Shaping a nanobody against a RusA-like resolvase

The target is a RusA-like resolvase, a relative of enzymes that cut four-way DNA junctions. Its binding site spans several strands, a helix and nearby loops, mixing aromatic side chains with charged ones.

Target sequence: MEIDFFVPGLAAPQGSKNSYTIRNKAGKVVGVNIVEQNSKTLRPWRADVKVFAQKAMQERGQQICDDAIYLHCDFVMKRPSGTPKTRRTPPAVKKPDLDKLIRAIGDALKGTVYTEDSRIVEIRATKRIAEIGETPGVFIHVGVTDDDRVA

Starting nanobody: QLQLQESGPGLVKPSETLSLTCTVSGGSISSSGSIYGWIRQPPGKGLEWIGHIYSSGNTYYNPSLENRVTISVDTSKNQFSLKLSSVTAADTAVYYCARRDLRLMPPSPFGVRGQGTLVTVSS

Modelled complex:
Amino acid sequence: MEIDFFVPGLAAPQGSKNSYTIRNKAGKVVGVNIVEQNSKTLRPWRADVKVFAQKAMQERGQQICDDAIYLHCDFVMKRPSGTPKTRRTPPAVKKPDLDKLIRAIGDALKGTVYTEDSRIVEIRATKRIAEIGETPGVFIHVGVTDDDRVA
Amino acid sequence: QLQLQESGPGLVKPSETLSLTCTVSGGSISSSGSIYGWIRQPPGKGLEWIGHIYSSGNTYYNPSLENRVTISVDTSKNQFSLKLSSVTAADTAVYYCARRDLRLMPPSPFGVRGQGTLVTVSS
């Protein structure tokens, strides 16, 4: 199994949480609700990632697998309007955090490319600002690790 | 060694279609993990993407050009092409074909490029 594809869009981070108290009708604290801070942008983003992954699997005739998996991601962030056009593109040093962007991809591919996130044994990822004319999104390459990696 | 070579007319009249071909040698255009595309550099300005195409056939174009640009692949000739319609003097630039290999990390945003070919739109 090996696929590669691009998902256009504004990549959303996963794992940022808010918490608030849950109260009964008498106003007594009965628990804490923990919610995803970016759920309104994250859910559509993961849905898009899943759709593009499904198309890539079908196009390559690939089947969901249980093998050891590597995941490579190149996150292309929206180019800010004030970014100079005559100089090298600056590094993407602002939020969202790269590790949280990776988390969203890992969850989105579950059930389509691999059965469980625990199958991922290698991640390589970068976060960068889009070059002039480049569509923001994420380039994804996923494959089964080979025996050469064990040796 | 994989090599990319641009070919096509160096002079195009305004309102006509700019047409370029990239010939790939030393490797298959159908290889997994490869993305092919076109970049240009107007005189005195930086590089900009025109668009790119995946092995799946999906294309993603620079939004400022997307209504005028087509990128297509001919796997039998190991070539891909650019057509840019309704050109003006603003389209005068050095045009490069390029390949990105998603299997290689860290990525190169512009990949491996050909030598480039100057296309002048004479107004």

All structures and outcomes here are computed, and none has been checked by experiment. Numbering runs sequentially along each chain, without an antibody scheme. Changes are always in the binder, whose recognition loops are CDR1, CDR2 and CDR3. Each trial is compared with the working design, the best so far.

Q: Y60 in CDR2 rests on target F6 and P8. In CDR3, R103 lies against target H141, and P109 against target R128 and E131. What do Y60L, R103L and P109S do?

A: The variant ranks far worse and is dropped. It cannot be placed reliably on the target, so no contacts explain the loss.

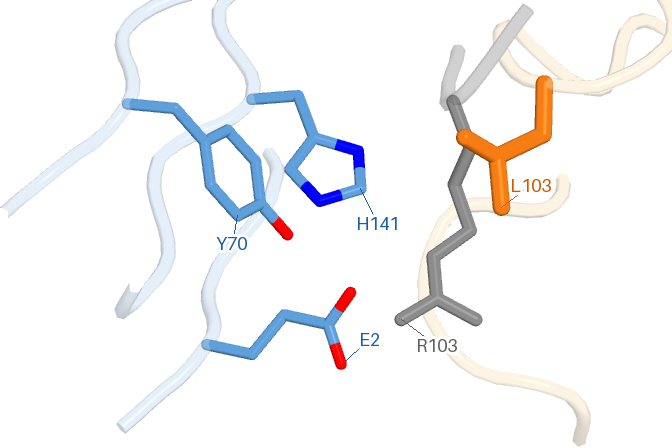
R103L is laid onto the earlier pose near target E2, Y70 and H141, with the old side chain gray, the new one orange and target residues blue. Here and below, any dashes link polar atoms that lie close in one sampled model; the text follows the consensus of the predictions, so the two can differ.

Q: Y54 in CDR2 leans on target F5 and F6. What if Y54N is paired with P109G, which removes the ring beside target R128 and E131?

A: The ranking is about level, so the working design stays. N54 hydrogen-bonds to target D4, while G109 only grazes its former partners. New polar contacts may offset lost packing.

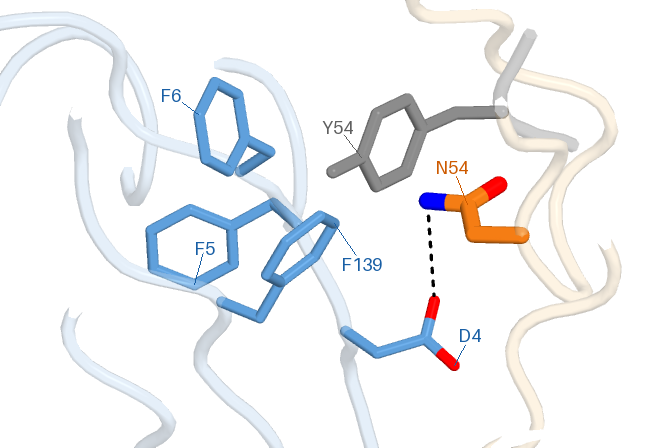
Y54N is shown with target D4, F5, F6 and F139.

Q: M105 in CDR3 contacts target H72, R124 and A125. How does M105Y fare with Y54M, which replaces the ring against target F5 and F6?

A: Predicted binding is essentially unchanged, and neither change is kept. M54 holds both phenylalanines and adds target F139, whereas Y105 retains only target R124. Gain and loss may cancel.

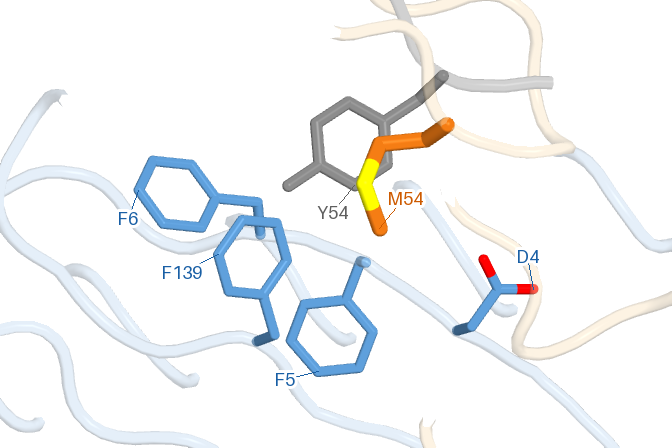
Y54M appears beside target D4, F5, F6 and F139.

Q: In CDR2, S55 has no stable partner and Y61 brushes target T135, while R103 in CDR3 meets target H141. What follows from S55D, Y61T and R103Y?

A: They are predicted to diminish binding greatly and are discarded. No dependable pose emerges, leaving the cause open, though both trials that remove R103 have fared badly.

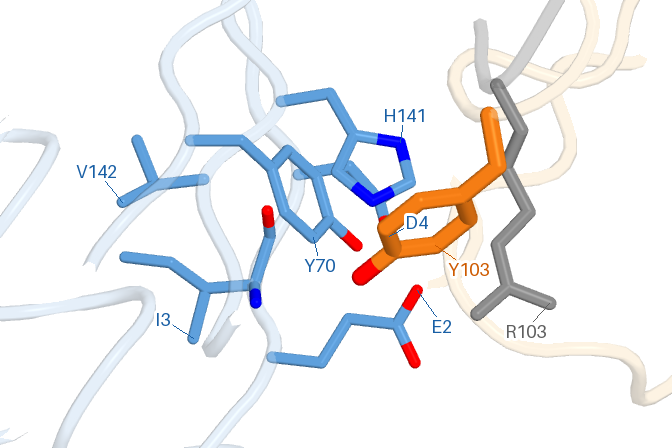
R103Y is laid onto the earlier pose near target E2, D4, Y70 and H141.

Q: S32 in CDR1 hydrogen-bonds to target R60, and Y54 covers target F5 and F6. R100 in CDR3 forms salt bridges with target D74 and E134 and touches F139, close to the target's positive R128. What about S32I, Y54N and R100H?

A: This ranks better and becomes the working design. I32 spreads across target E2, I3, D4 and R60, while N54 makes only faint contact. H100 hydrogen-bonds to target D74 and still meets F139. Binder S55 and S56 gain bonds to target R60, although M105 loses packing. Broader contact at 32 and less charge repulsion at 100 are plausible reasons, but neither is isolated.

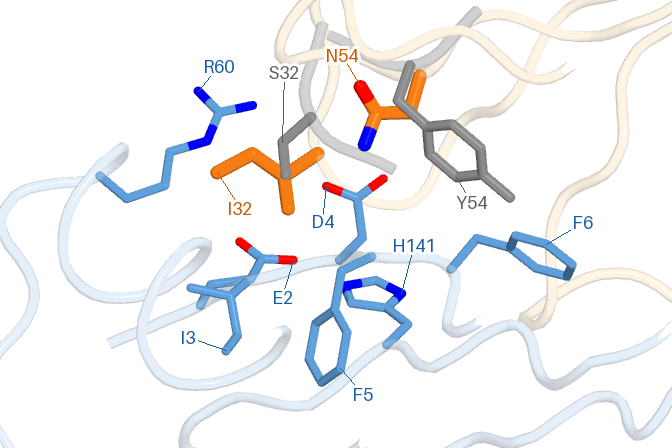
S32I and Y54N are shown with target E2, I3, D4, F5, F6 and R60.

Q: In CDR2, S56 now bonds to target R60, and Y60 lies over target F6 and P8. How do S56T and Y60D compare?

A: The pair ranks worse and is left behind. T56 touches target R60 without the hydrogen bond. D60 keeps target F6 and bonds to T135, but loses P8. The new bond probably cannot repay those losses.

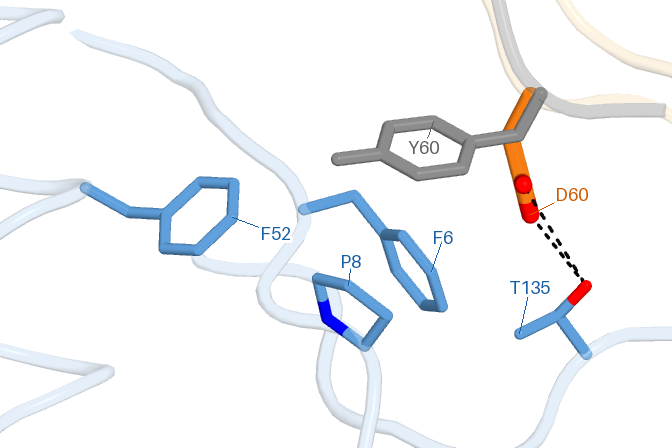
Y60D appears with target F6, P8, F52 and T135.

Q: S55 hydrogen-bonds to target D4 and R60, and S56 to the same arginine. What happens with S55N and S56V?

A: Predicted binding diminishes, so both serines stay. N55 bonds only to target R60, and V56 skims target E59 and R60. Small hydroxyl groups seem to suit this charged patch.

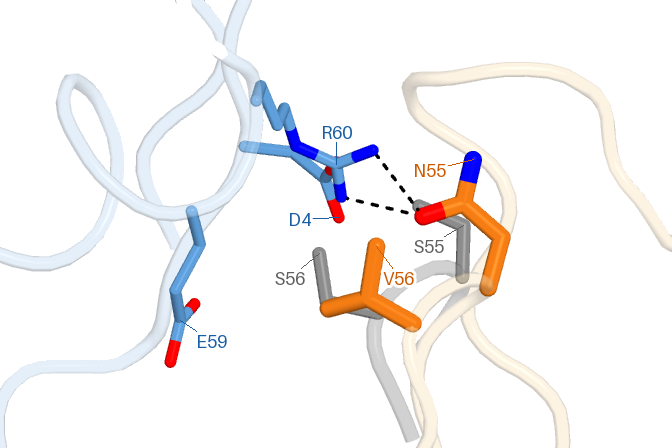
S55N and S56V are drawn beside target D4, E59 and R60.

Q: S34 in CDR1 hardly reaches target D4, and S108 in CDR3 has no lasting contact. What comes of S34H and S108G?

A: They are predicted to boost binding, and both are carried forward. H34 merely grazes target D4, as G108 does target R128. Elsewhere, binder N54 gains hydrogen bonds to the side chain and backbone of target D4, and the backbone of binder L102 bonds to target H72. The benefit may be indirect, through how the loops settle.

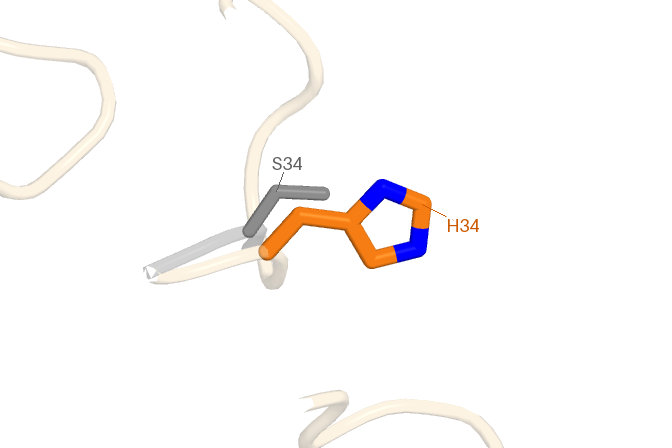
S34H is shown with no target residue near enough to draw.

Q: I32 lies across target E2, I3, D4 and R60. Y60 covers target F6 and P8 and now bonds to the F6 backbone. What do I32N and Y60N bring?

A: The result ranks far worse and is set aside. N32 bonds to target E2 and R60 but gives up I3 and D4, while N60 keeps only its packing against target F6. Asparagine likely supplies too little nonpolar surface at one or both positions.

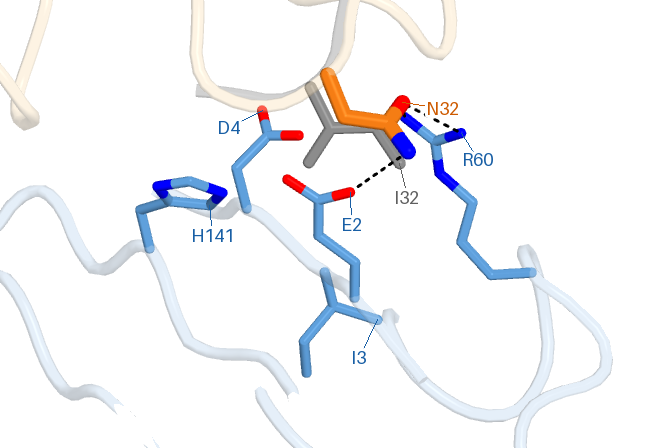
I32N appears among target E2, I3, D4, R60 and H141.

Q: The backbone of G33 in CDR1 bonds to target D4. In CDR3, M105 now meets target D74, A125 and T126, and F110 meets target E131. How do G33D, M105L and F110I fare?

A: Modelled binding diminishes sharply, and the working design stands. The binder shifts, D33 loses the bond, and neither L105 nor I110 holds a steady contact. An acid beside target D4 could cause repulsion, though the three changes cannot be separated.

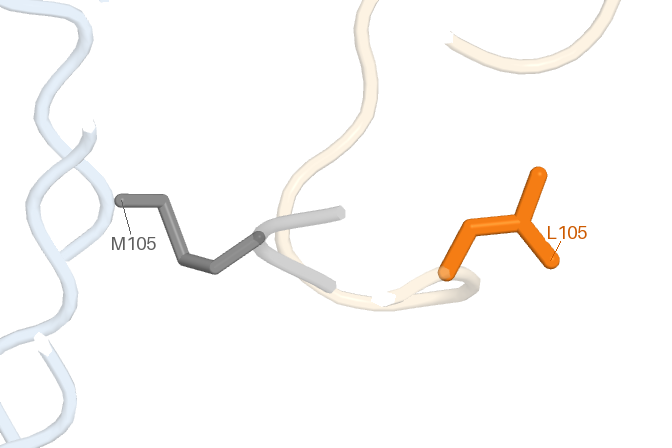
M105L is shown with the old binder laid onto the new pose and no target residue close enough to draw.

Q: Y61 in CDR2 brushes target T135. L102 in CDR3 sits against target F139 and H141, its backbone bonded to H72. What about Y61F and L102I?

A: This ranks worse and is not kept. F61 remains peripheral. I102 adds target I140 but loses the backbone bond, and binder N54 loses its bonds to target D4. Branching nearer the backbone may disturb the loop's fit.

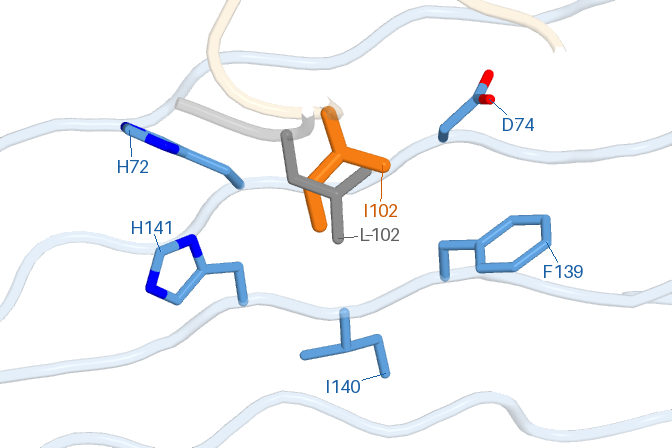
L102I is drawn with target H72, D74, F139, I140 and H141.

Q: N58 in CDR2 bonds to target E59, L102 engages target H72, F139 and H141, and F110 touches target E131. What follows from N58T, L102T and F110S?

A: The ranking is far worse, so all three are dropped. T58 and S110 lack stable partners. T102 bonds to target H141 but no longer to H72. Shorter side chains at 58 and 110 may fall out of reach, and threonine branches as isoleucine does.

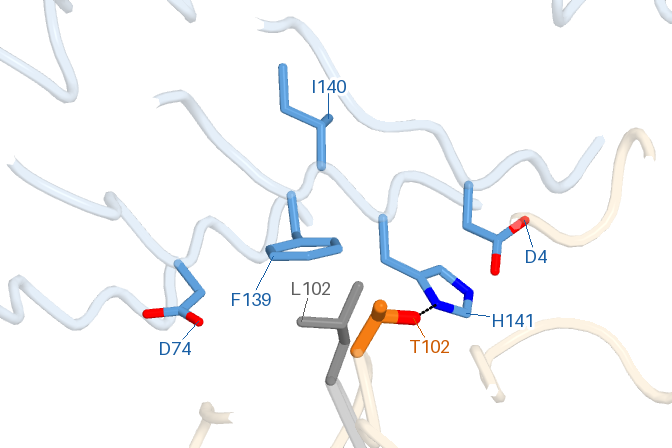
L102T appears near target D4, D74, F139, I140 and H141.

Q: H34 in CDR1 grazes target D4. R103 in CDR3 now makes a salt bridge to target E2, bonds through its backbone to target R124 and rests on H141. What do H34K and R103I do?

A: They greatly diminish predicted binding and are rejected. K34 finds no steady partner, and I103 touches only target H72. Losing arginine's reach and charge is the likelier cause.

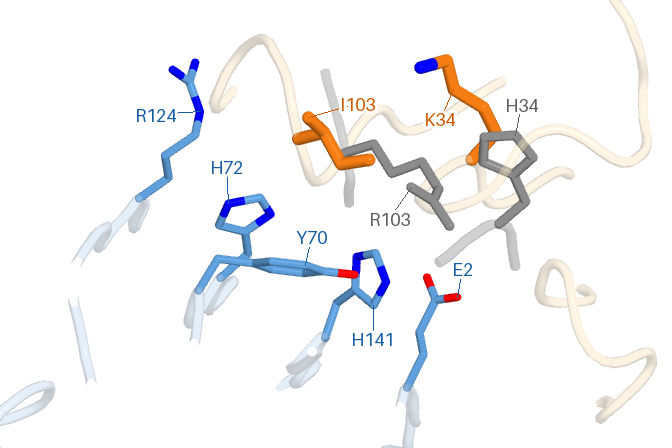
R103I and H34K are shown with target E2, Y70, H72, R124 and H141.

Q: With I32 against target E2, I3, D4 and R60, and Y60 against target F6 and P8, how do I32W and Y60M compare?

A: They rank far worse, and neither is adopted. W32 retains only target E2 and R60. M60 meets target F6 and T135, without P8 or the backbone bond. Shape appears to matter beyond hydrophobicity alone.

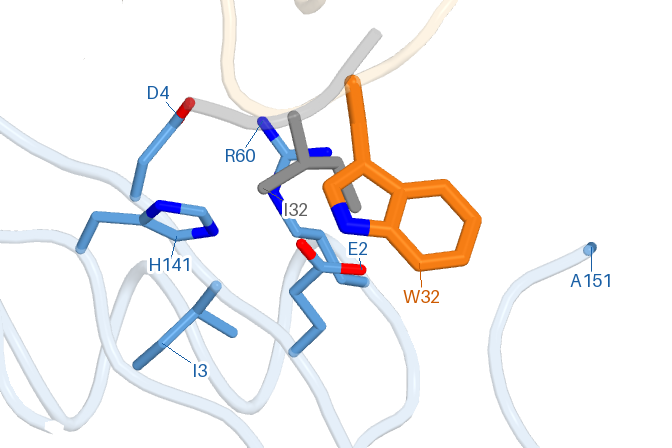
I32W is drawn among target E2, I3, D4, R60 and H141.

Q: S55 in CDR2 bonds to target D4 and R60, and F110 in CDR3 leans on target E131. What happens with S55D and F110P?

A: Expected binding diminishes steeply, and the working design is retained. There is no reliable pose to explain why, though aspartate might repel target D4 and proline might strain the loop.

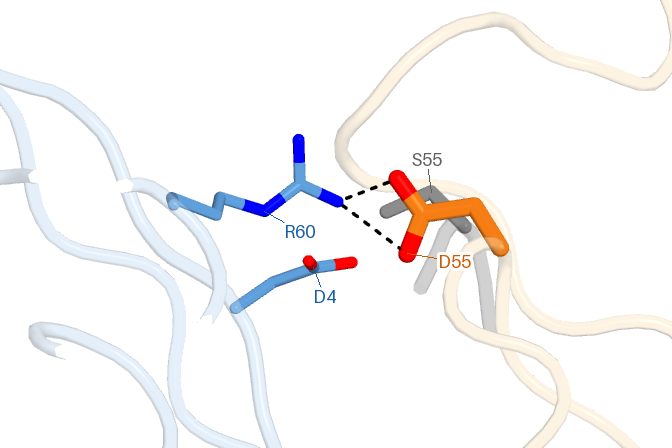
S55D is shown with target D4 and R60.

Q: In CDR1, I32 spans target E2, I3, D4 and R60, while Y36 has no stable contact. N58 in CDR2 bonds to target E59. What comes of I32S, Y36W and N58Q?

A: The variant ranks worse and is dropped. S32 touches target E2 and bonds to D4, W36 still lacks a partner, and Q58 switches to the backbone of target F6. Reduced packing at 32 may contribute, as may the lost bond between binder S56 and target R60.

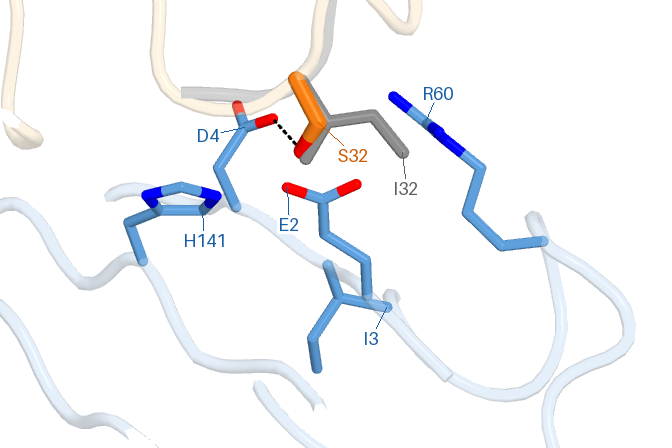
I32S appears with target E2, I3, D4, R60 and H141.

Q: In CDR3, M105 contacts target D74, A125 and T126, and P109 contacts target R128 and E131. How do M105L and P109G fare?

A: The pair ranks better and joins the working design. L105 nestles against target H72, C73, D74, R124 and A125. G109 makes only light contact, and binder F110 gains target F139. Glycine may let the loop seat these neighbours more closely. Each change appeared earlier without a gain, so the accompanying changes seem to matter.

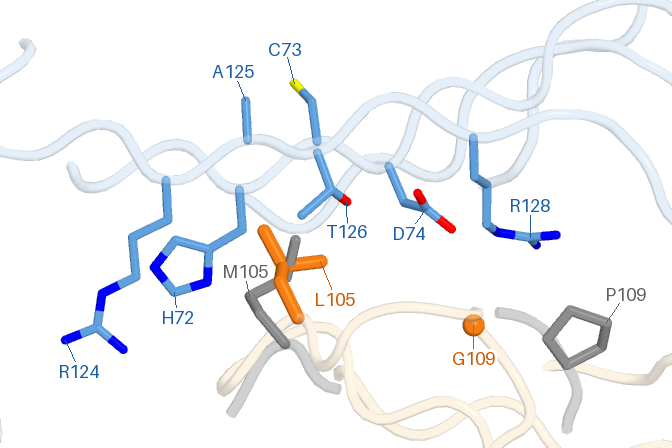
M105L and P109G are drawn with target H72, C73, D74, R124, A125, T126 and R128.

The best design overall carries S32I, S34H, Y54N, R100H, M105L, S108G and P109G. It ranks far better than the start, with a confidently predicted interface.

Final sequence: QLQLQESGPGLVKPSETLSLTCTVSGGSISSIGHIYGWIRQPPGKGLEWIGHINSSGNTYYNPSLENRVTISVDTSKNQFSLKLSSVTAADTAVYYCARHDLRLLPPGGFGVRGQGTLVTVSS

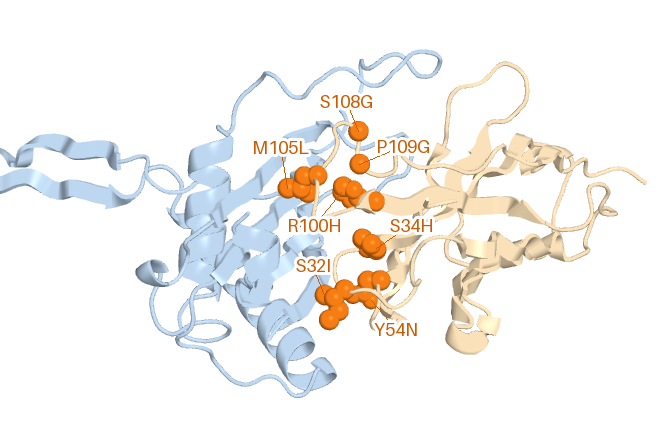
The whole final complex shows the target in pale blue and the binder in pale orange, with side chains that differ from the start as orange spheres.

The predictions favor well-fitted packing surrounded by hydrogen bonds, although grouped changes make each preference an inference. In CDR1, that means isoleucine at 32 across target E2, I3, D4 and R60, with glycine at 33 bonding to D4. In CDR2, they favor small neutral polar residues, N54, S55, S56 and N58, facing target D4, E59 and R60, and tyrosine at 60 over target F6 and P8.

In CDR3, they favor histidine at 100 by target D74, leucines at 102 and 105 against the strands, arginine at 103 reaching target E2, and glycines at 108 and 109. Binder I35, H52, H100, L102 and F110 gather around target F139, while framework W49, never varied, pairs its backbone with that of target I132.

The predictions disfavor variants with acids at binder positions 33, 55 or 60, isoleucine or threonine at 102, or replacements for I32, Y60, R103 or F110.